How does a protein grip a surface where oily side chains lie among acidic loops? That is the problem at this site on a WYL domain-containing protein from Sphingomonas. Burying nonpolar surface is generally favorable, but any charge or backbone group stripped of water along the way needs a new partner.

The target sequence is: MTDTPAGDVPTVFEGIVRQRCLAATYNRTEVTLAPHIIYTRHGDLFIDGVVLERDGRPPKELKLGTFKLAGLTGLRLTPRAFKANPLFIPSDPKYADSTLMTVELG

The binder is a nanobody (VHH), and it starts as: QLQLVESGGGLVQAGGSMRLSCAASGSLDDYLFGWHRQAPGKQRELVAAIFGDITKADDSVKGRFTISRDNTKNTVYLQMNSLKVEDTAVYYCARIELSGTRARGYWGQGTQVTVSS

Predicted structure:
Amino acid sequence: MTDTPAGDVPTVFEGIVRQRCLAATYNRTEVTLAPHIIYTRHGDLFIDGVVLERDGRPPKELKLGTFKLAGLTGLRLTPRAFKANPLFIPSDPKYADSTLMTVELG
Amino acid sequence: QLQLVESGGGLVQAGGSMRLSCAASGSLDDYLFGWHRQAPGKQRELVAAIFGDITKADDSVKGRFTISRDNTKNTVYLQMNSLKVEDTAVYYCARIELSGTRARGYWGQGTQVTVSS
Repeated sequence: MTDTPAGDVPTVFEGIVRQRCLAATYNRTEVTLAPHIIYTRHGDLFIDGVVLERDGRPPKELKLGTFKLAGLTGLRLTPRAFKANPLFIPSDPKYADSTLMTVELG
Repeated sequence: QLQLVESGGGLVQAGGSMRLSCAASGSLDDYLFGWHRQAPGKQRELVAAIFGDITKADDSVKGRFTISRDNTKNTVYLQMNSLKVEDTAVYYCARIELSGTRARGYWGQGTQVTVSS
């Protein structure tokens, strides 16, 4: 049995694969987000996801946001399920050659 | 010196199976491994990824391709079943070294898979 480090990346992978929302603090705001893809950009790790709550309240409009993993603190998996949102366009050129993991569509 | 050596590619008839291997010169622990492919005239795309016990296959190959690993042989596998002509591509093994919130990718030289009708 190997000792895989616990940490933010495995938590994001589990959220993406199992389609469970993540909770974290971002810019001093508690967010609940549906992680759709984790990818690299110039060596930094980024997550595009749909924010479902900010400080416990749903946003006025659902949007696909881009989050630098380094800016997400207190990151943890939640029991809240989600389905892939049409706002996520997996063929977007920004993801080419940089995708580490993405949600199942449909 | 880190090395990723792909093997197992070649010519196969549609509906057939093939297993690709990616031998790493060091431990598989703490690394994300992925199989990517690049068909002529297309961008390289992720096919499947494994990190620890977490695996994911792209929707285009889901149910047909399975990624796995054998830590005693330091080898990552891609089992490809029910192959289609559309699966024809150069397949690359990638190791993603994760350091905190940063990542660095290392790629093999690639192995050609050709699926004939």

All structures here are computational predictions, and all outcomes are computed from their interfaces rather than measured. Residues are numbered sequentially along each chain, not by an antibody scheme. Each mutant is made from the running best, initially the starting design, which the modelling cannot place on the target with confidence.

Is L32H, in the binder's CDR1 loop, tolerated without loss of predicted affinity?

Result: Yes, and predicted affinity even improves. With leucine there is no reliable pose to inspect. His32 lies against target Phe13 and Leu100 and hydrogen bonds to the Leu100 backbone. A flat ring with polar nitrogens can both cover nonpolar surface and satisfy a backbone group, which may help anchor the binder. This mutant becomes the running best.

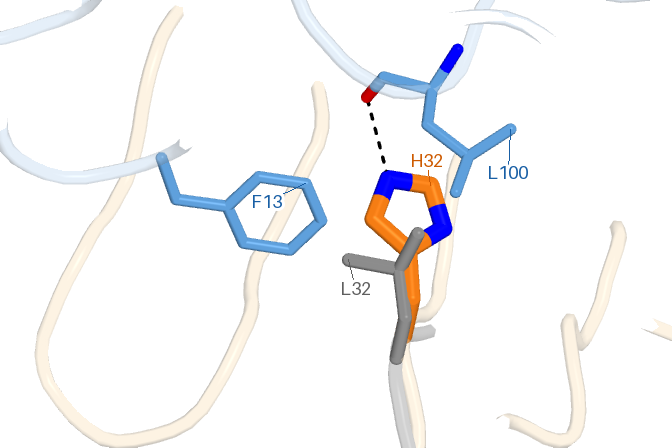
L32H beside target Phe13 and Leu100, with the old side chain gray, the new one orange and target residues blue. In every panel, a dashed line is a polar contact in that particular model; the text counts only contacts that most of the models share.

Would you expect I54L, in CDR2, to push predicted affinity up or down?

Result: Up, and the change is kept. Ile54 only grazes target Phe13, Val17 and Met101, whereas Leu54 settles against Phe13, Glu14 and Val17 on a target helix. The two side chains are isomers, so the likely explanation is shape: leucine branches farther from the backbone and seems to fit the helix better.

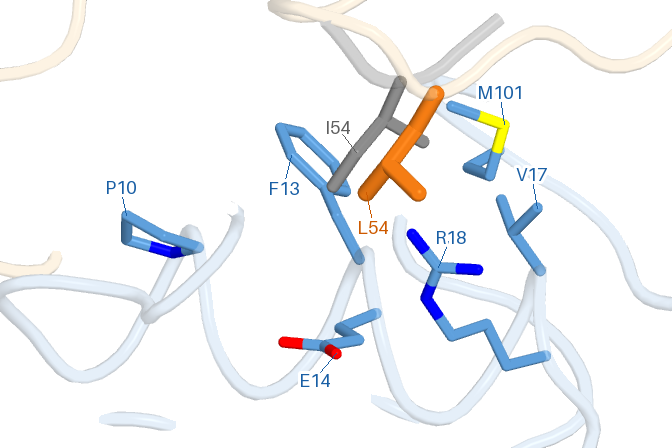
I54L with target residues including Phe13, Glu14, Val17 and Met101.

In what direction, if any, would D53E in CDR2 move modelled binding?

Result: No direction; it stays put. Asp53 makes only glancing contact with target Met1, and the longer Glu53 finds no lasting partner. Extending an acid that has little to reach apparently achieves little, and the running best keeps Asp53.

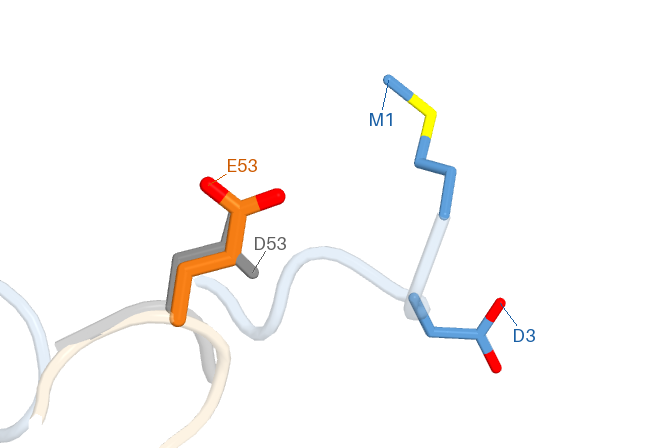
D53E with target Met1 and Asp3.

Can the binder take L54A, in CDR2, without losing predicted affinity?

Result: No, the predicted loss is large. Leu54 covers target Phe13, Glu14 and Val17, and with alanine the binder can no longer be placed reliably at all. A lone methyl group presumably cannot span the gap to the helix, suggesting that this contact helps hold the whole arrangement. Leu54 stays.

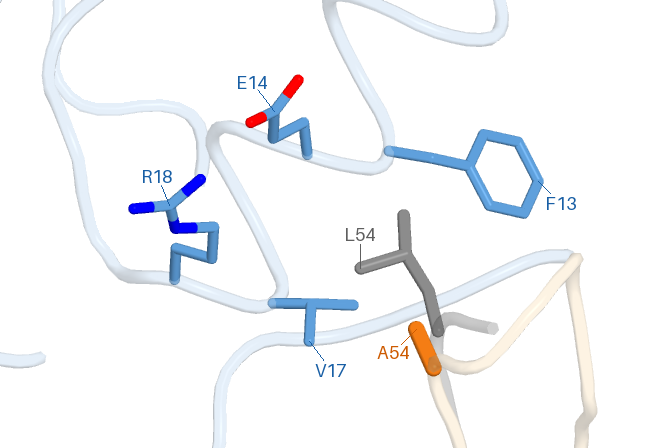
L54A with target Phe13, Glu14, Val17 and Arg18.

What is your guess for K56R in CDR2 together with L98I in CDR3: does computed affinity go up or down?

Result: Up, and both changes carry forward. Arg56 keeps the lysine's contacts with target Met101 and Glu104 and adds hydrogen bonds to the backbone of Thr102 and Val103, a task suited to its donor-rich guanidinium group. Binder Leu98 touches target Val9 and Leu45, while Ile98 touches Val9 and Phe13. Because the changes arrive together, neither can be given the credit.

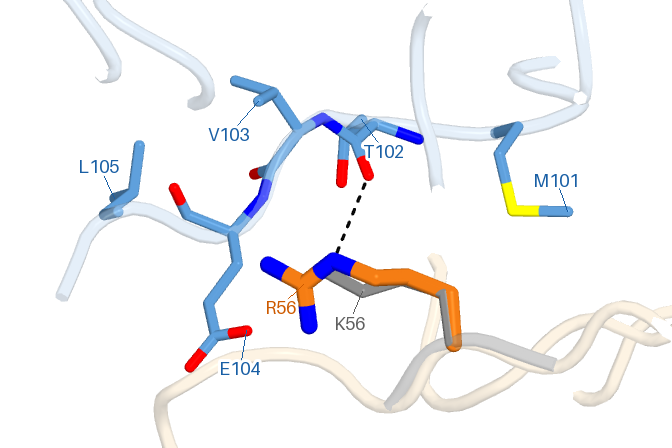
K56R with the target stretch from Met101 to Leu105.

Which way, if at all, would R102Y in CDR3 move predicted binding?

Result: Downward. Arg102 rests on target Gly43 and forms a salt bridge with Asp44. Tyrosine merely brushes those two and Leu45. An uncharged ring cannot replace the ion pair, which probably explains the decline, along with the looser fit. The running best retains Arg102.

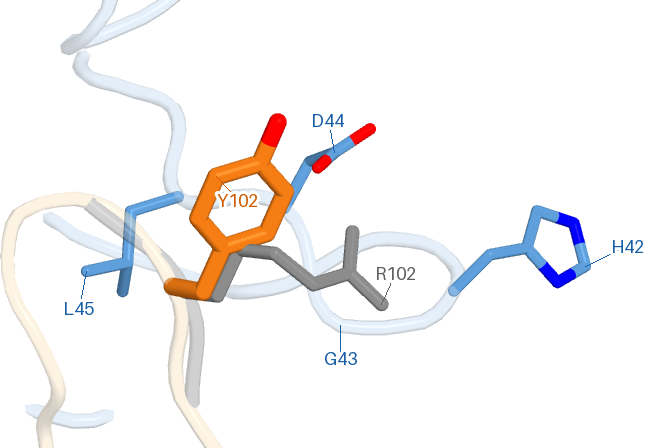
R102Y with target His42, Gly43, Asp44 and Leu45.

Is I96V, in CDR3, tolerated with no loss of computed affinity?

Result: Yes, and computed affinity rises, so Val96 joins the running best. Both side chains sit against target Leu100, so the local contacts do not explain the gain. Elsewhere, binder Arg102 picks up a hydrogen bond to the backbone of target His42. Removing a methyl group may let the loop settle differently.

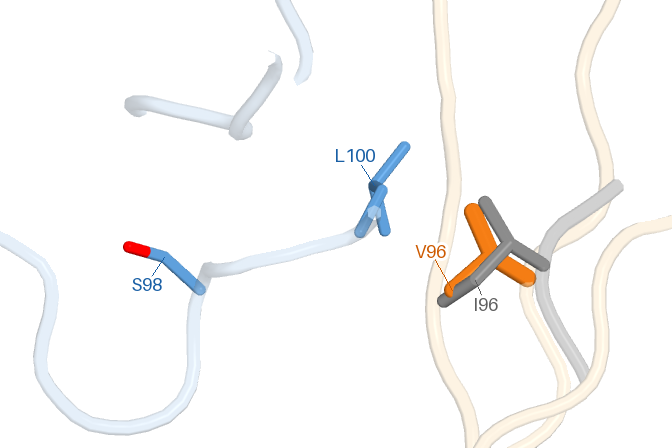
I96V with target Ser98 and Leu100.

On this updated running best, do you think D53E pushes predicted affinity up or down?

Result: Neither direction, it seems. Here neither Asp53 nor Glu53 keeps up any contact with the target. The changes made elsewhere have evidently given this CDR2 side chain no new role, and aspartate remains.

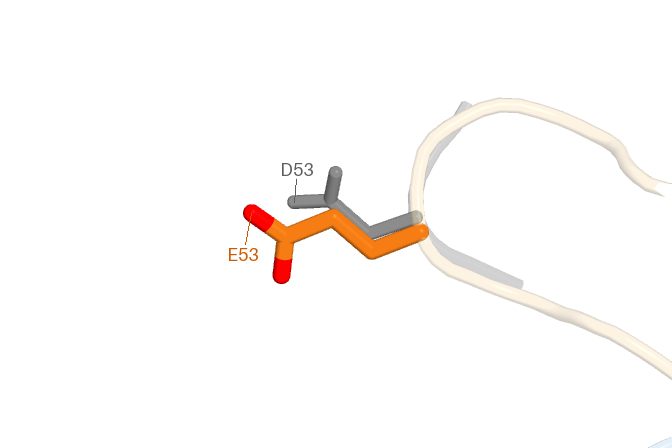
D53E, with no target residue near enough to be drawn.

In what direction, if any, does T101S in CDR3 shift modelled binding?

Result: It holds about level. Threonine and serine both lie against target Leu69 and Ala70, and both make a main-chain hydrogen bond with the backbone of target Leu45. That bond uses no side-chain atoms, and threonine's extra methyl group appears dispensable. Thr101 is left in place.

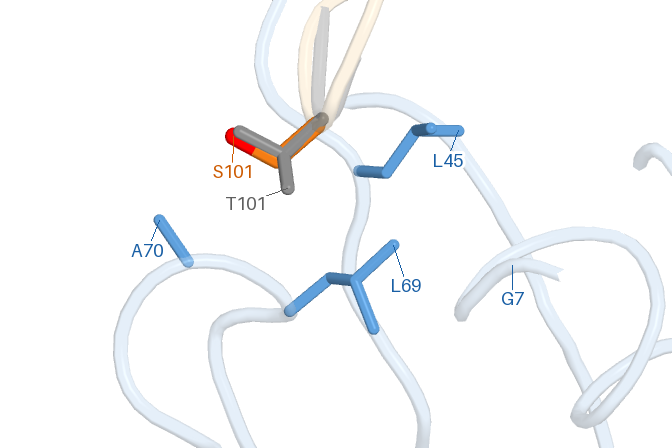
T101S with target Gly7, Leu45, Leu69 and Ala70.

Does CDR3 accept G105F without a drop in predicted affinity?

Result: Yes, and the prediction improves, making this the running best. Gly105 has no persistent contact, but Phe105 reaches target Thr40, Ser98, Thr99 and Leu100. The ring plausibly fills space that glycine leaves empty. Other contacts shift too: binder Ile98 gains target Leu100 and renews its intermittent contact with Phe13, while binder Phe51 loses target Val9.

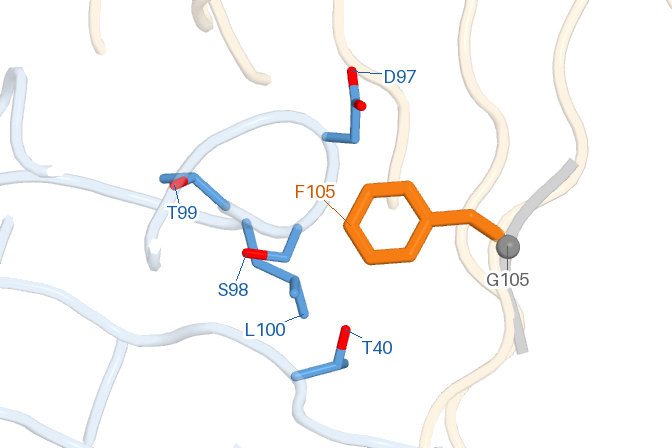
G105F with target Thr40 and the stretch from Asp97 to Leu100.

What is your opinion of R56Y in CDR2: does it push computed affinity up or down?

Result: Neither, apparently. Arg56 touches target Met101 and Glu104 and hydrogen bonds to the backbone of Thr102 and Val103. Tyrosine gives up those bonds and lies along Thr102, Val103 and Glu104. Meanwhile, the backbone of binder Ala57 gains a hydrogen bond to target Glu104, and binder Asp59 no longer presses against that like-charged residue. Gains and losses may cancel, and Arg56 stays.

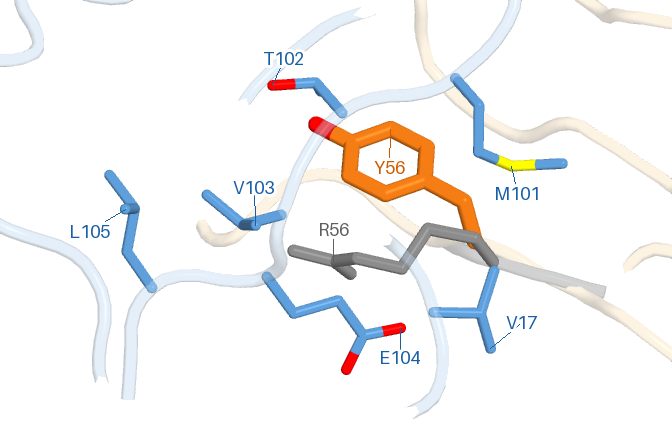
R56Y with target Val17 and the stretch from Met101 to Leu105.

Where, if anywhere, would R56L take predicted binding?

Result: It stays about where it is. Of the arginine's contacts, leucine keeps only the one with target Met101, and it offers no side-chain hydrogen bonds. Taken with the tyrosine mutant, this suggests that the arginine's bonds to the target backbone are not essential, however attractive they look. The running best is unchanged.

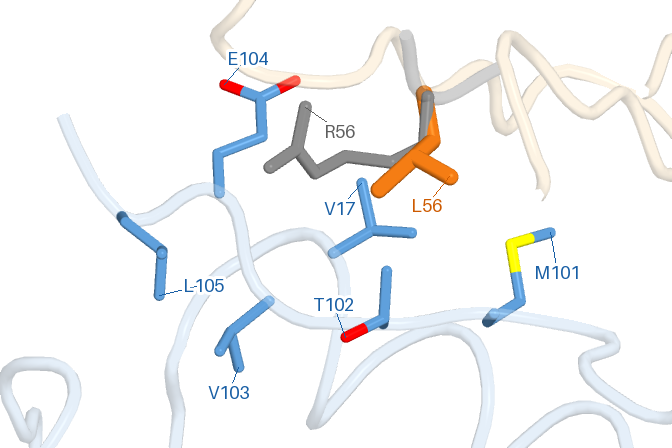
R56L with target Val17 and residues Met101 through Leu105.

Is T101E, in CDR3, tolerated without loss of modelled affinity?

Result: Yes, with modelled affinity essentially unchanged. Glutamate preserves the backbone pairing with target Leu45 and the contacts with Leu69 and Ala70. Since a smaller side chain and a longer, charged one both serve, the main chain probably does the important work here. Thr101 is retained.

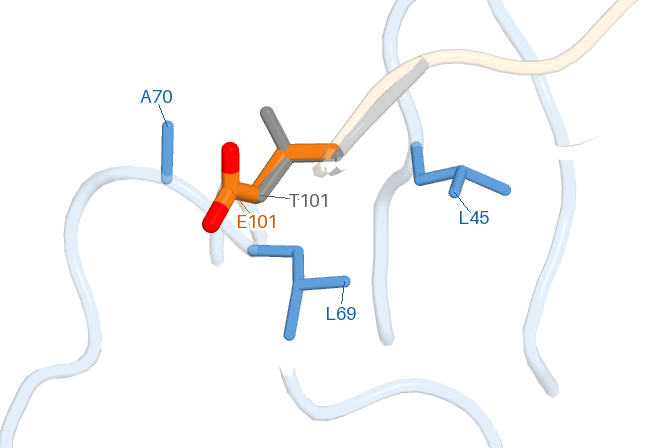
T101E with target Leu45, Leu69 and Ala70.

Would you say V96Y, in CDR3, sends predicted affinity up or down?

Result: Down. Tyr96 keeps the valine's contact with target Leu100 and even hydrogen bonds to its backbone. However, binder His32 loses its own bond to that backbone, along with its packing against target Phe13 and Leu100. The bulky ring seems to displace the histidine, so one new bond comes at a neighbor's expense. Val96 stays.

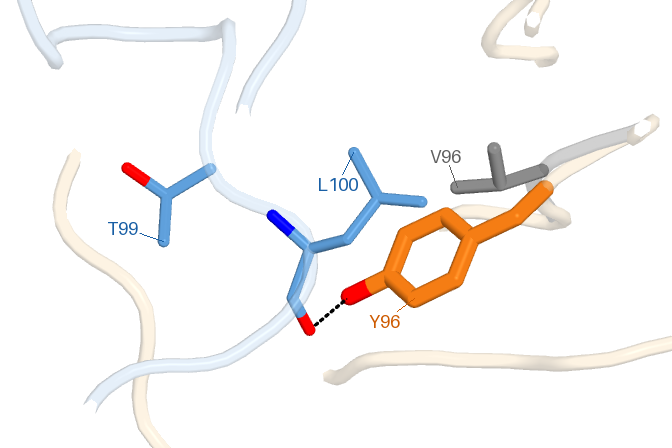
V96Y with target Thr99 and Leu100.

In what direction, if any, would R102K in CDR3 move computed binding?

Result: No appreciable direction. Lysine gives up the arginine's contact with target Gly43 but keeps the salt bridge to Asp44. Set beside the decline with tyrosine, this points to positive charge as the useful property at this position. The running best keeps Arg102.

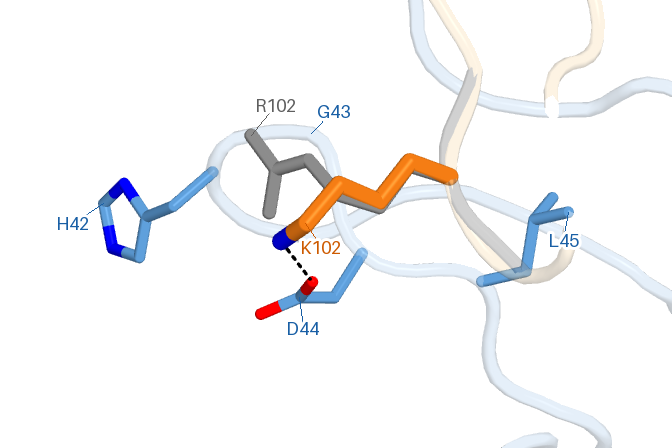
R102K with target His42, Gly43, Asp44 and Leu45.

Can F105W be made in CDR3 without losing predicted affinity?

Result: Yes, and predicted affinity is about the same. Like phenylalanine, tryptophan covers target Thr40, Ser98, Thr99 and Leu100, and it adds a hydrogen bond to Thr40. Binder Phe51 regains target Val9, while binder Ile98 loses target Phe13. Either ring seems to fill the space, and the new bond may only replace one to water. Phe105 remains.

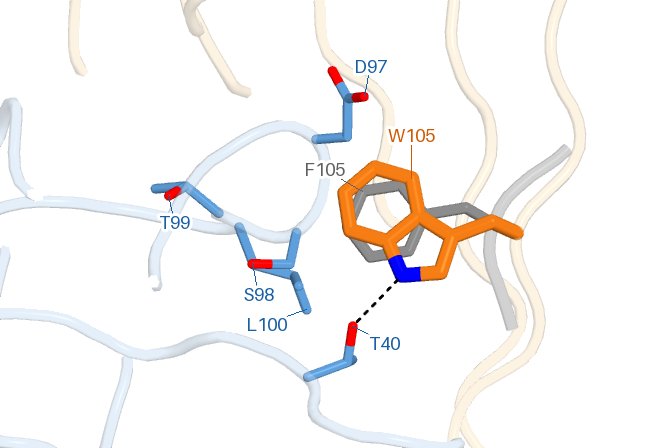
F105W with target Thr40 and residues Asp97 through Leu100.

The overall best design carries L32H, I54L, K56R, I96V, L98I and G105F. It is predicted to bind far better than the start, and its interface is modelled with confidence.

Its sequence is: QLQLVESGGGLVQAGGSMRLSCAASGSLDDYHFGWHRQAPGKQRELVAAIFGDLTRADDSVKGRFTISRDNTKNTVYLQMNSLKVEDTAVYYCARVEISGTRARFYWGQGTQVTVSS

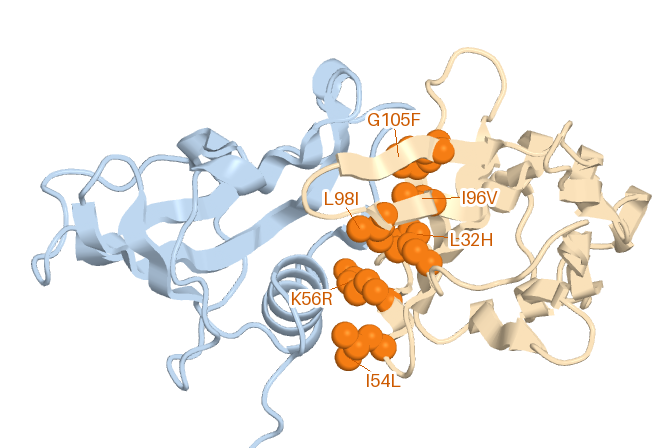
The whole final complex, with the target pale blue, the binder pale orange and the side chains that differ from the start as orange spheres.

The predictions favor a binder that covers the target's nonpolar surface around Phe13, Val17 and Leu100 with well-fitted side chains. That means histidine at binder position 32, combining packing with a bond to the target backbone, and leucine at 54 against the helix. It also means a compact valine at 96 and an aromatic ring at 105. Binder Ile98 shares this patch, though its contribution is never isolated.

Around that core, the predictions favor a positive charge at binder position 102, either arginine or lysine, facing target Asp44. Binder Thr101 and Ala103 pair backbone to backbone with target Leu45 and Gly43, respectively. The framework adds modelled contacts that no mutant tests, including salt bridges from binder Arg44 to target Asp97 and from binder Lys62 to target Glu104. Binder positions 53, 56 and 101 tolerate the alternatives tried.

What the predictions disfavor is shrinking binder position 54 to alanine, trading the charge at 102 for a neutral ring, or putting a side chain at 96 so large that His32 loses its place on the target.